# Fitting an antibody to a mix of grease and charge

Burying a leucine tends to pay, but burying a charge without a partner is costly. What should a binder do when the two sit side by side? That is the problem posed by this site on an N-acetyltransferase domain-containing protein from Hyphomicrobiales.

The target: MERLTVTAPASFDDCLEAAAPSRFIRQAQILMRLKSDTLAIREGDALLAVAYLWPHSDSERELCLALRPAARPHLVALCRFAHLTLSRLAHAGITVSARISPGHRAGERMARLVGMSPDPSSSGLWMIKGIVDDASGRTAVRRRSEQGGSARGGPEPRIAAHRE

The starting antibody Fv: VH: EVQLVESGGGLVQPGGSLRLSCAASGFTIIYYAIHWVRQAPGKGLEWVASINELYGVDYYADSVKGRFTISADTSKNTAYLQMNSLRAEDTAVYYCARPLTPSTGYGFGYWGQGTLVTVSS VL: DIQMTQSPSSLSASVGDRVTITCRASQSIYNFLAWYQQKPGKAPKLLIYSASTLQSGVPSRFSGSRSGTDFTLTISSLQPEDFATYYCQQYDSYPLTFGQGTKVEIK

The two are predicted to dock like this:
Amino acid sequence: MERLTVTAPASFDDCLEAAAPSRFIRQAQILMRLKSDTLAIREGDALLAVAYLWPHSDSERELCLALRPAARPHLVALCRFAHLTLSRLAHAGITVSARISPGHRAGERMARLVGMSPDPSSSGLWMIKGIVDDASGRTAVRRRSEQGGSARGGPEPRIAAHRE
Amino acid sequence: EVQLVESGGGLVQPGGSLRLSCAASGFTIIYYAIHWVRQAPGKGLEWVASINELYGVDYYADSVKGRFTISADTSKNTAYLQMNSLRAEDTAVYYCARPLTPSTGYGFGYWGQGTLVTVSS
Amino acid sequence: DIQMTQSPSSLSASVGDRVTITCRASQSIYNFLAWYQQKPGKAPKLLIYSASTLQSGVPSRFSGSRSGTDFTLTISSLQPEDFATYYCQQYDSYPLTFGQGTKVEIK
Repeated sequence: MERLTVTAPASFDDCLEAAAPSRFIRQAQILMRLKSDTLAIREGDALLAVAYLWPHSDSERELCLALRPAARPHLVALCRFAHLTLSRLAHAGITVSARISPGHRAGERMARLVGMSPDPSSSGLWMIKGIVDDASGRTAVRRRSEQGGSARGGPEPRIAAHRE
Repeated sequence: EVQLVESGGGLVQPGGSLRLSCAASGFTIIYYAIHWVRQAPGKGLEWVASINELYGVDYYADSVKGRFTISADTSKNTAYLQMNSLRAEDTAVYYCARPLTPSTGYGFGYWGQGTLVTVSS
Repeated sequence: DIQMTQSPSSLSASVGDRVTITCRASQSIYNFLAWYQQKPGKAPKLLIYSASTLQSGVPSRFSGSRSGTDFTLTISSLQPEDFATYYCQQYDSYPLTFGQGTKVEIK
């Protein structure tokens, strides 16, 4: 049984390690760490990934994942962890989206494994929709805002372009 | 309007237990980390514990590990601090606080009024 | 664990004075530092986050700066309502830690 550990928020050292080797991204990384929910994911002492969940609203997050080379032998465990985490977010009423370049088959395969589906309204957009109760107490899936990524009035980090 | 209201403070004997509540309004508690910070009379601020229910993590200061338990009840929009094996040095005003924005990693933008815990014979 | 060493522990100043409070982190915390003001009997109030970003509603006489692991809160012209204790706090990593506080008194 592979045991992954999670730190939330991720330390900024972990954010920089996962984003290496580009030094141009330091200010973008500060903004990403400041504005996002962040998770550092380890196996033992090895940093596998840093996940960024950028809030477009209280109930909408955009996922960006920075994978370390050390993650490669642990991808199945990471996908299992991601699936459980995204399901937990969905049951809390949070819609999670991710942008994956069309034709990036590994990224698309991972998105399906973690429970995301392509959104037909926008190319490269994948999501898992939040589950909410309606006013009558019946459960409904929360529709993602058509403003996808649109809370970006100010300088937003370009490193969020990492696939998955 | 964002508000945090602490309750459950009081006088308790050493070795006793107390549960503090932090009732949230104006926001959904699970979308933010919730923090407990205490201040002994005439002393500075000391971080005690934090919970991020959304990601299933919690953290404790070494001075309270094994004695205190932080939790959240999303249906009541309330966080709790269960304090067991209380000691005189736990005497303080206990504040709950949350970050300024939905993201984690900011300073504490919102604070409750505090609730006094006195641990004395 | 990251220690935050704040100085001075107290100071006296006159209305209109420039007041400087410093905080040193025991290791790099980048920009993940906040400053709080606390008046007697009240909860702390966030003044500055991300080392230098002024919180909404905070007067512009307050400013923050960073040089490496040294952080400075400056009040450019002290006002009577600035009587308070000031705390720095790092929020890069757990355990979260505060400086010891600086009590600002009027002469």

H: and L: mark the antibody's heavy and light chains, each numbered sequentially; unprefixed residues belong to the target. Every structure and binding outcome here is a computed prediction, with no assay behind it. Each design is compared with the parent sequence, the best so far.

## 1. L:Y30K and L:S50V

Q: L:Tyr30, in CDR-L1, lies against helical Phe12, Asp13 and Leu16 and hydrogen-bonds to Asp13. L:Ser50 touches Leu34. Are L:Y30K and L:S50V harmful or helpful?

A: Harmful, by prediction, so the parent stays. Valine still touches Leu34, but lysine keeps only Phe12 and brings its positive charge near Arg26. Lost packing and repulsion are plausible causes, though the changes are not separated.

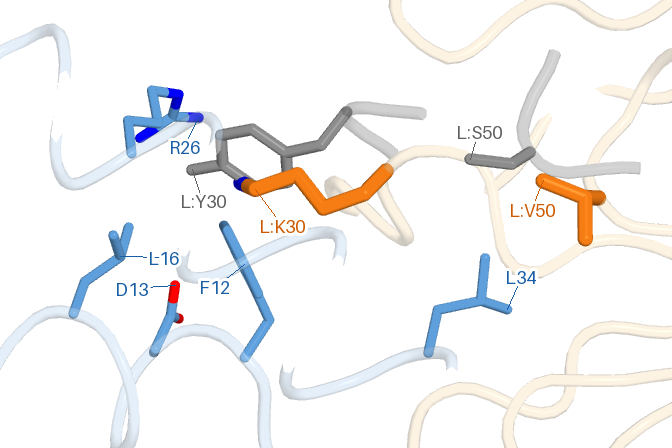
L:Y30K and L:S50V with Phe12, Asp13, Leu16, Arg26 and Leu34; old side chains are gray, new ones orange and target residues blue. The close-ups each come from a single predicted structure, whose polar contacts are dashed; the description keeps to bonds found in a majority of the models.

## 2. H:Y55M and H:P102A

Q: H:Tyr55, in CDR-H2, hydrogen-bonds to Asp37 and packs against it, Leu39, Leu53, Thr85 and Leu89. H:Pro102, in CDR-H3, grazes Asp37 and Asp58. How do H:Y55M and H:P102A rate?

A: They hurt predicted binding badly and are dropped. The pose moves, and alanine makes only faint contacts. Methionine reaches Ala8 but loses Thr85, Leu89 and the hydrogen bond. A flexible chain may fill this space less well than a ring, although losing proline's stiffness could also matter.

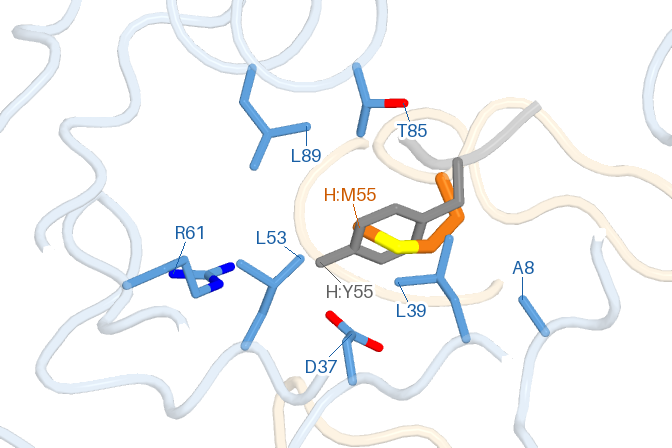
H:Y55M with Asp37, Leu39, Leu53, Thr85 and Leu89.

## 3. H:L54F and L:Y94G

Q: H:Leu54 rests on Leu89 and Ile94, and L:Tyr94 on Pro9. H:L54F with L:Y94G: keep or toss?

A: Toss; modelled binding worsens. Phenylalanine adds Arg61 to its contacts, while glycine has no lasting partner. H:Tyr55 loses Leu89, and H:Tyr31 its hydrogen bond to the Ala92 backbone. The larger ring may displace its neighbours, or glycine may loosen CDR-L3.

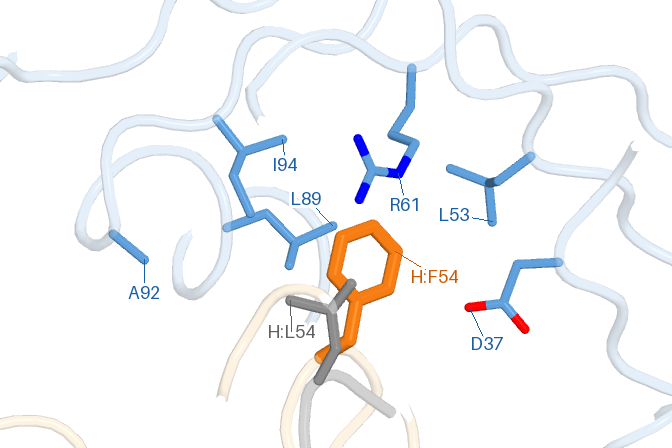
H:L54F with Arg61, Leu89, Ala92 and Ile94.

## 4. L:Y94S

Q: L:Tyr94 again starts against Pro9, in a target loop. What is L:Y94S likely to do to binding?

A: Likely enhance it, and this becomes the parent sequence. Serine hydrogen-bonds to the Ala8 backbone, and H:Thr104 gains backbone bonds with Arg33 and Ser36, though L:Asp92 loses its salt bridge to Arg33. A small hydroxyl-bearing side chain seems to suit this loop's backbone, offering a bond that glycine cannot.

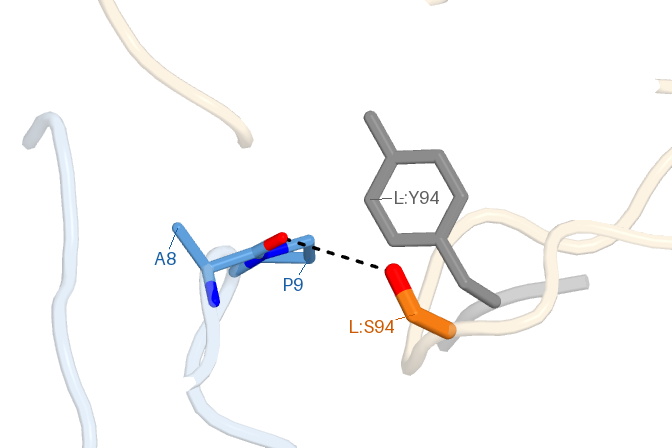
L:Y94S with Ala8 and Pro9.

## 5. H:I30L and L:Y91L

Q: H:Ile30 now just brushes Ala92, and L:Tyr91 bonds to Arg33 through its own backbone. What is the predicted consequence of H:I30L with L:Y91L?

A: Improvement. Both are carried forward. H:Leu30 lightly touches Arg88 and Ala92, and L:Leu91 keeps the backbone bond. Nearby, H:Glu53 gains a salt bridge and a backbone bond to Arg88, while H:Leu54 trades Ile94 for Thr85. The benefit may come from CDR-H2 settling against this helix; the leucines' own contacts explain little.

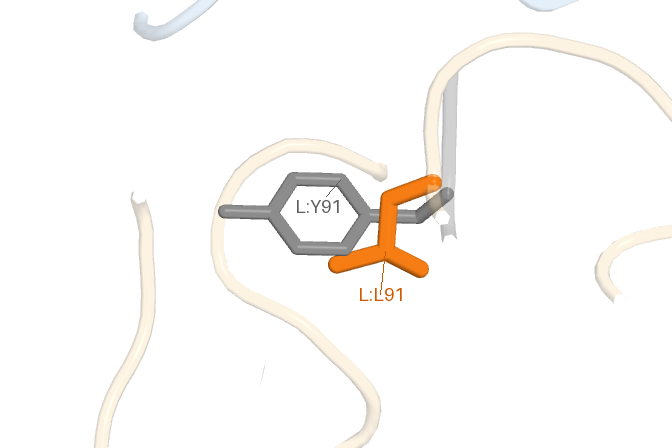
L:Y91L, with no target residue near enough to be drawn.

## 6. H:L54F and H:G105A

Q: H:Leu54 packs against Thr85 and Leu89, its backbone bonded to Arg88. H:Gly105 skims Arg33 and Leu34. Does H:L54F with H:G105A favour or disfavour binding?

A: It strongly disfavours predicted binding, and the parent stands. Phenylalanine swaps Thr85 for Ile94, and alanine meets Leu34. The antibody shifts, losing the H:Glu53 salt bridge and H:Tyr31's hold on Ala92. Either added bulk could be responsible, though H:Phe54 has now appeared in two poorer designs.

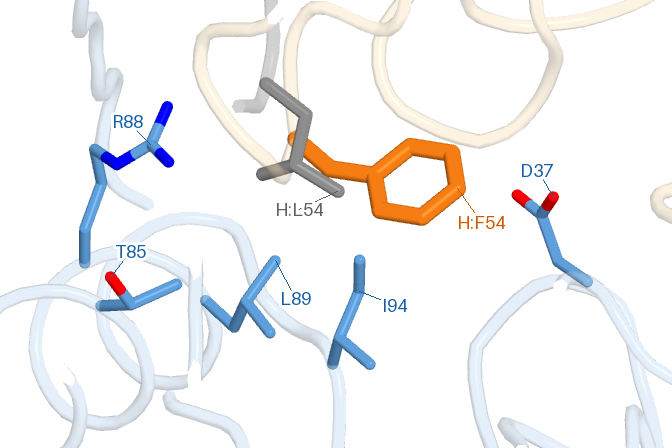
H:L54F with Thr85, Arg88, Leu89 and Ile94.

## 7. H:E53D and H:T104V

Q: H:Glu53 pairs with Arg88, and H:Thr104 makes slight contact with Pro9. Are H:E53D and H:T104V harmful or helpful?

A: Neither, apparently, in the model, so neither is kept. Aspartate preserves the salt bridge and backbone bond, and valine packs against Pro9. Arginine's long side chain can probably accommodate either acid.

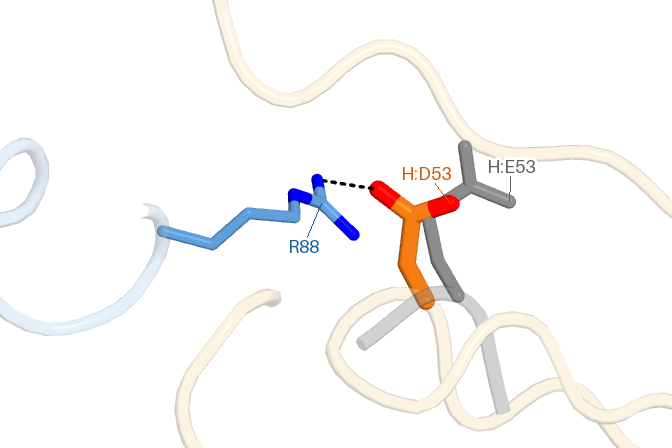
H:E53D with Arg88.

## 8. H:Y106S

Q: H:Tyr106, in CDR-H3, leans on Lys35. Rate H:Y106S: helps, hurts or neutral?

A: Neutral, as computed; the tyrosine stays. Serine only grazes Leu34, while H:Leu30 settles onto Arg88. The ring's contact with Lys35 seems to be worth little.

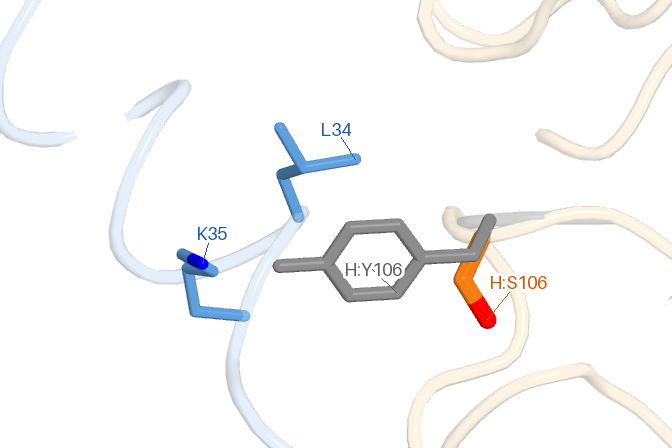
H:Y106S with Leu34 and Lys35.

## 9. L:Y30R

Q: L:Tyr30 still covers Phe12, Asp13 and Leu16, with its hydrogen bond to Asp13. L:Y30R: keep or toss?

A: Toss; predicted binding is far worse. The model cannot place this variant reliably, so there are no new contacts to read. Together with the lysine result, this suggests that a positive side chain is a poor substitute for the ring, even with Asp13 close by.

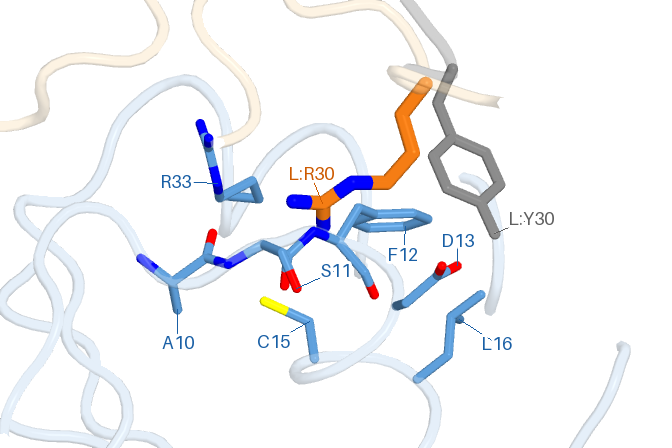
L:Y30R, overlaid on the parent's pose, with Phe12, Asp13, Leu16 and Arg33.

## 10. H:L30M and L:F32I

Q: H:Leu30 brushes Arg88 and Ala92, while L:Phe32 nestles among Phe12, Ile30, Arg33 and Leu34. What are H:L30M and L:F32I likely to do to binding?

A: Likely nothing much, and the parent is retained. Methionine packs more fully against both partners, but isoleucine reaches only Arg33 and Leu34. H:Tyr32 gains a hydrogen bond to Asp58 as H:Glu53 lets go of Arg88. Gains and losses may cancel.

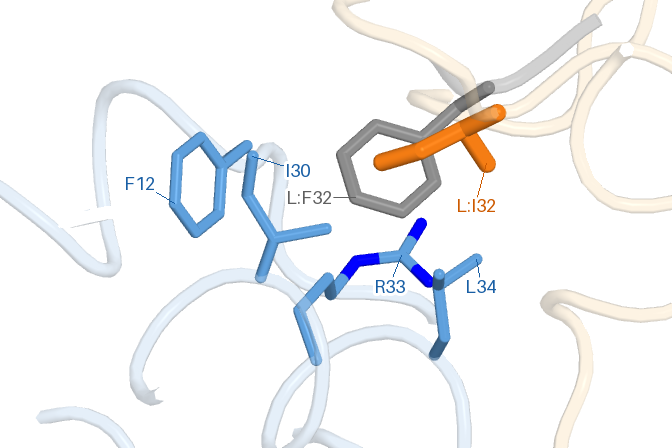
L:F32I with Phe12, Ile30, Arg33 and Leu34.

## 11. H:Y106S and L:D92N

Q: H:Tyr106 rests on Lys35. L:Asp92 touches Ser11, bonds to the Phe12 backbone and uses its own backbone to bind Arg33. What is expected from H:Y106S with L:D92N?

A: Decline. Both are discarded. Serine bonds to the Leu34 backbone, and asparagine keeps both hydrogen bonds but loses Ser11. Since H:Y106S alone is neutral, suspicion falls on L:D92N or the combination. A negative charge near Arg33 may help even without a direct salt bridge.

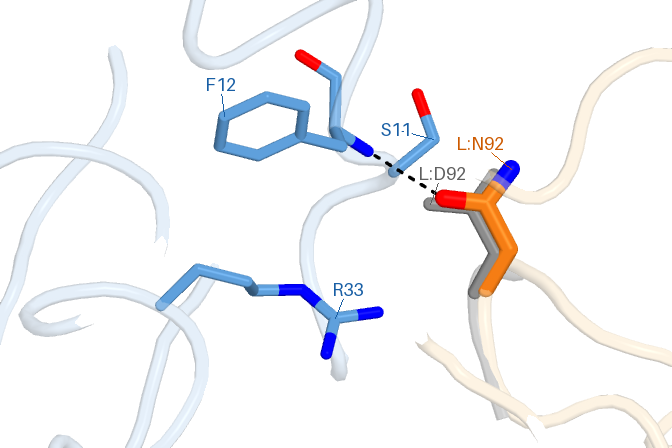
L:D92N with Ser11, Phe12 and Arg33.

## 12. H:Y31L and H:P102W

Q: H:Tyr31 packs against Ala92 and Ile94 and bonds to the Ala92 backbone. H:Pro102 scarcely reaches Asp37 and Arg61. Does H:Y31L with H:P102W favour or disfavour binding?

A: It favours predicted binding and becomes the parent sequence. Leucine keeps the packing without the hydrogen bond, and tryptophan spreads across Asp37, Leu53, Arg61 and Leu89. H:Tyr59 gains a bond to the Val6 backbone, while the H:Glu53 salt bridge disappears. Filling space that proline leaves open is a plausible explanation, but neither change is tested alone.

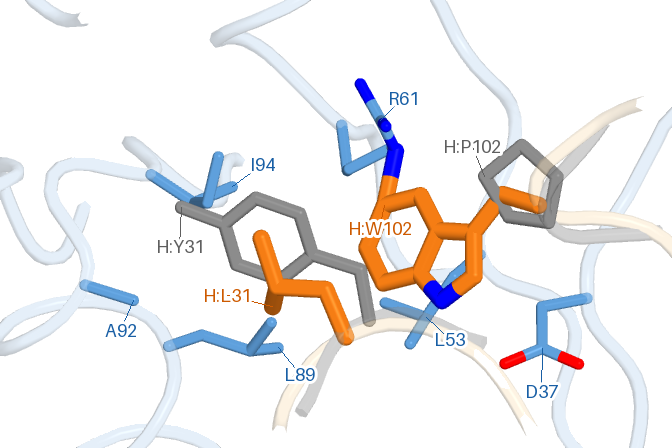
H:Y31L and H:P102W with Asp37, Leu53, Arg61, Leu89, Ala92 and Ile94.

## 13. H:G56T

Q: H:Gly56, in CDR-H2, lies just within reach of Arg88. Is H:G56T harmful or helpful?

A: Neither, by prediction, so glycine remains. Threonine hydrogen-bonds to Arg88, and the H:Glu53 salt bridge returns. Such bonds may do little more than replace those made with water.

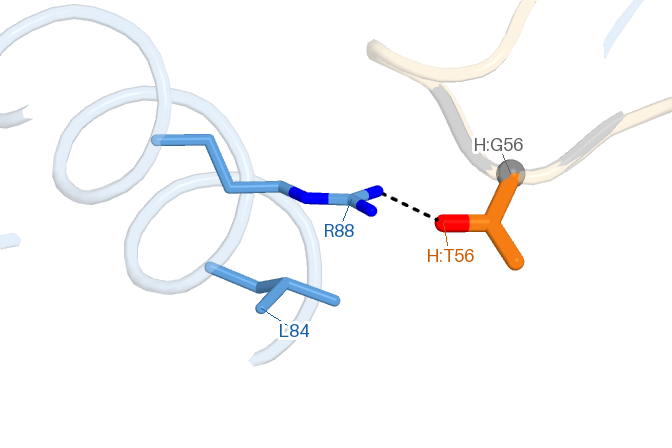
H:G56T with Leu84 and Arg88.

## 14. H:Y55F and H:W102E

Q: H:Tyr55 bonds to Asp37 and packs against it, Ala8, Leu39, Leu53, Phe81 and Thr85. H:Trp102 covers Asp37, Leu53, Arg61 and Leu89. How do H:Y55F and H:W102E rate?

A: Neutral in the model; the parent is unchanged. The pose moves. Phenylalanine loses the hydrogen bond and Phe81 but keeps the other packing, and glutamate forms a salt bridge with Arg61. The ring may matter more than its hydroxyl, and charge pairing may make up for tryptophan's lost surface.

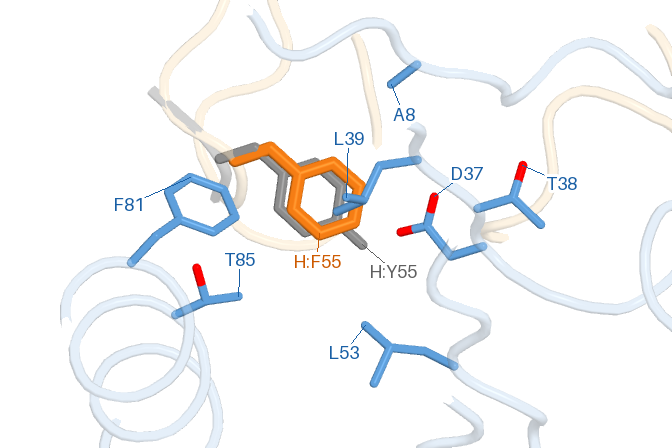
H:Y55F with Asp37, Leu39, Leu53, Phe81 and Thr85.

## What this target wants

Design 12 is the best overall, carrying H:I30L, H:Y31L, H:P102W, L:Y91L and L:Y94S. It ranks far above the start in predicted binding, with a confidently modelled interface.

Its sequence: VH: EVQLVESGGGLVQPGGSLRLSCAASGFTILLYAIHWVRQAPGKGLEWVASINELYGVDYYADSVKGRFTISADTSKNTAYLQMNSLRAEDTAVYYCARPLTWSTGYGFGYWGQGTLVTVSS VL: DIQMTQSPSSLSASVGDRVTITCRASQSIYNFLAWYQQKPGKAPKLLIYSASTLQSGVPSRFSGSRSGTDFTLTISSLQPEDFATYYCQQLDSSPLTFGQGTKVEIK

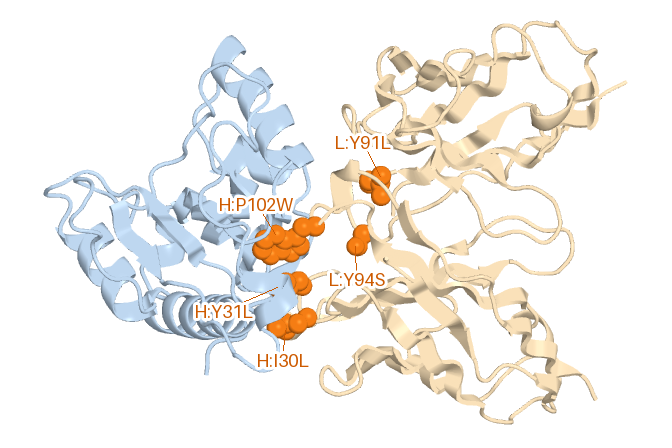
The final complex, with the target pale blue, the binder pale orange and the changed side chains as orange spheres.

The predictions favour aromatic rings at two anchors: L:Tyr30 against Phe12, Asp13 and Leu16, and H:55 among Asp37, Leu39, Leu53 and Thr85. They favour leucine at H:54 against Leu89, serine at L:94 beside the Ala8 backbone, and probably aspartate at L:92 near Arg33. H:102 appears to take either a broad tryptophan or a glutamate paired with Arg61. Nonpolar side chains suit H:31 by Ala92 and Ile94, and L:32 by Leu34.

They argue most clearly against a positive side chain at L:30. Methionine at H:55 and phenylalanine at H:54 also look risky, though both are seen only in paired changes. H:106 tolerates serine, and extra bonds to Arg88 do not reliably improve predicted binding.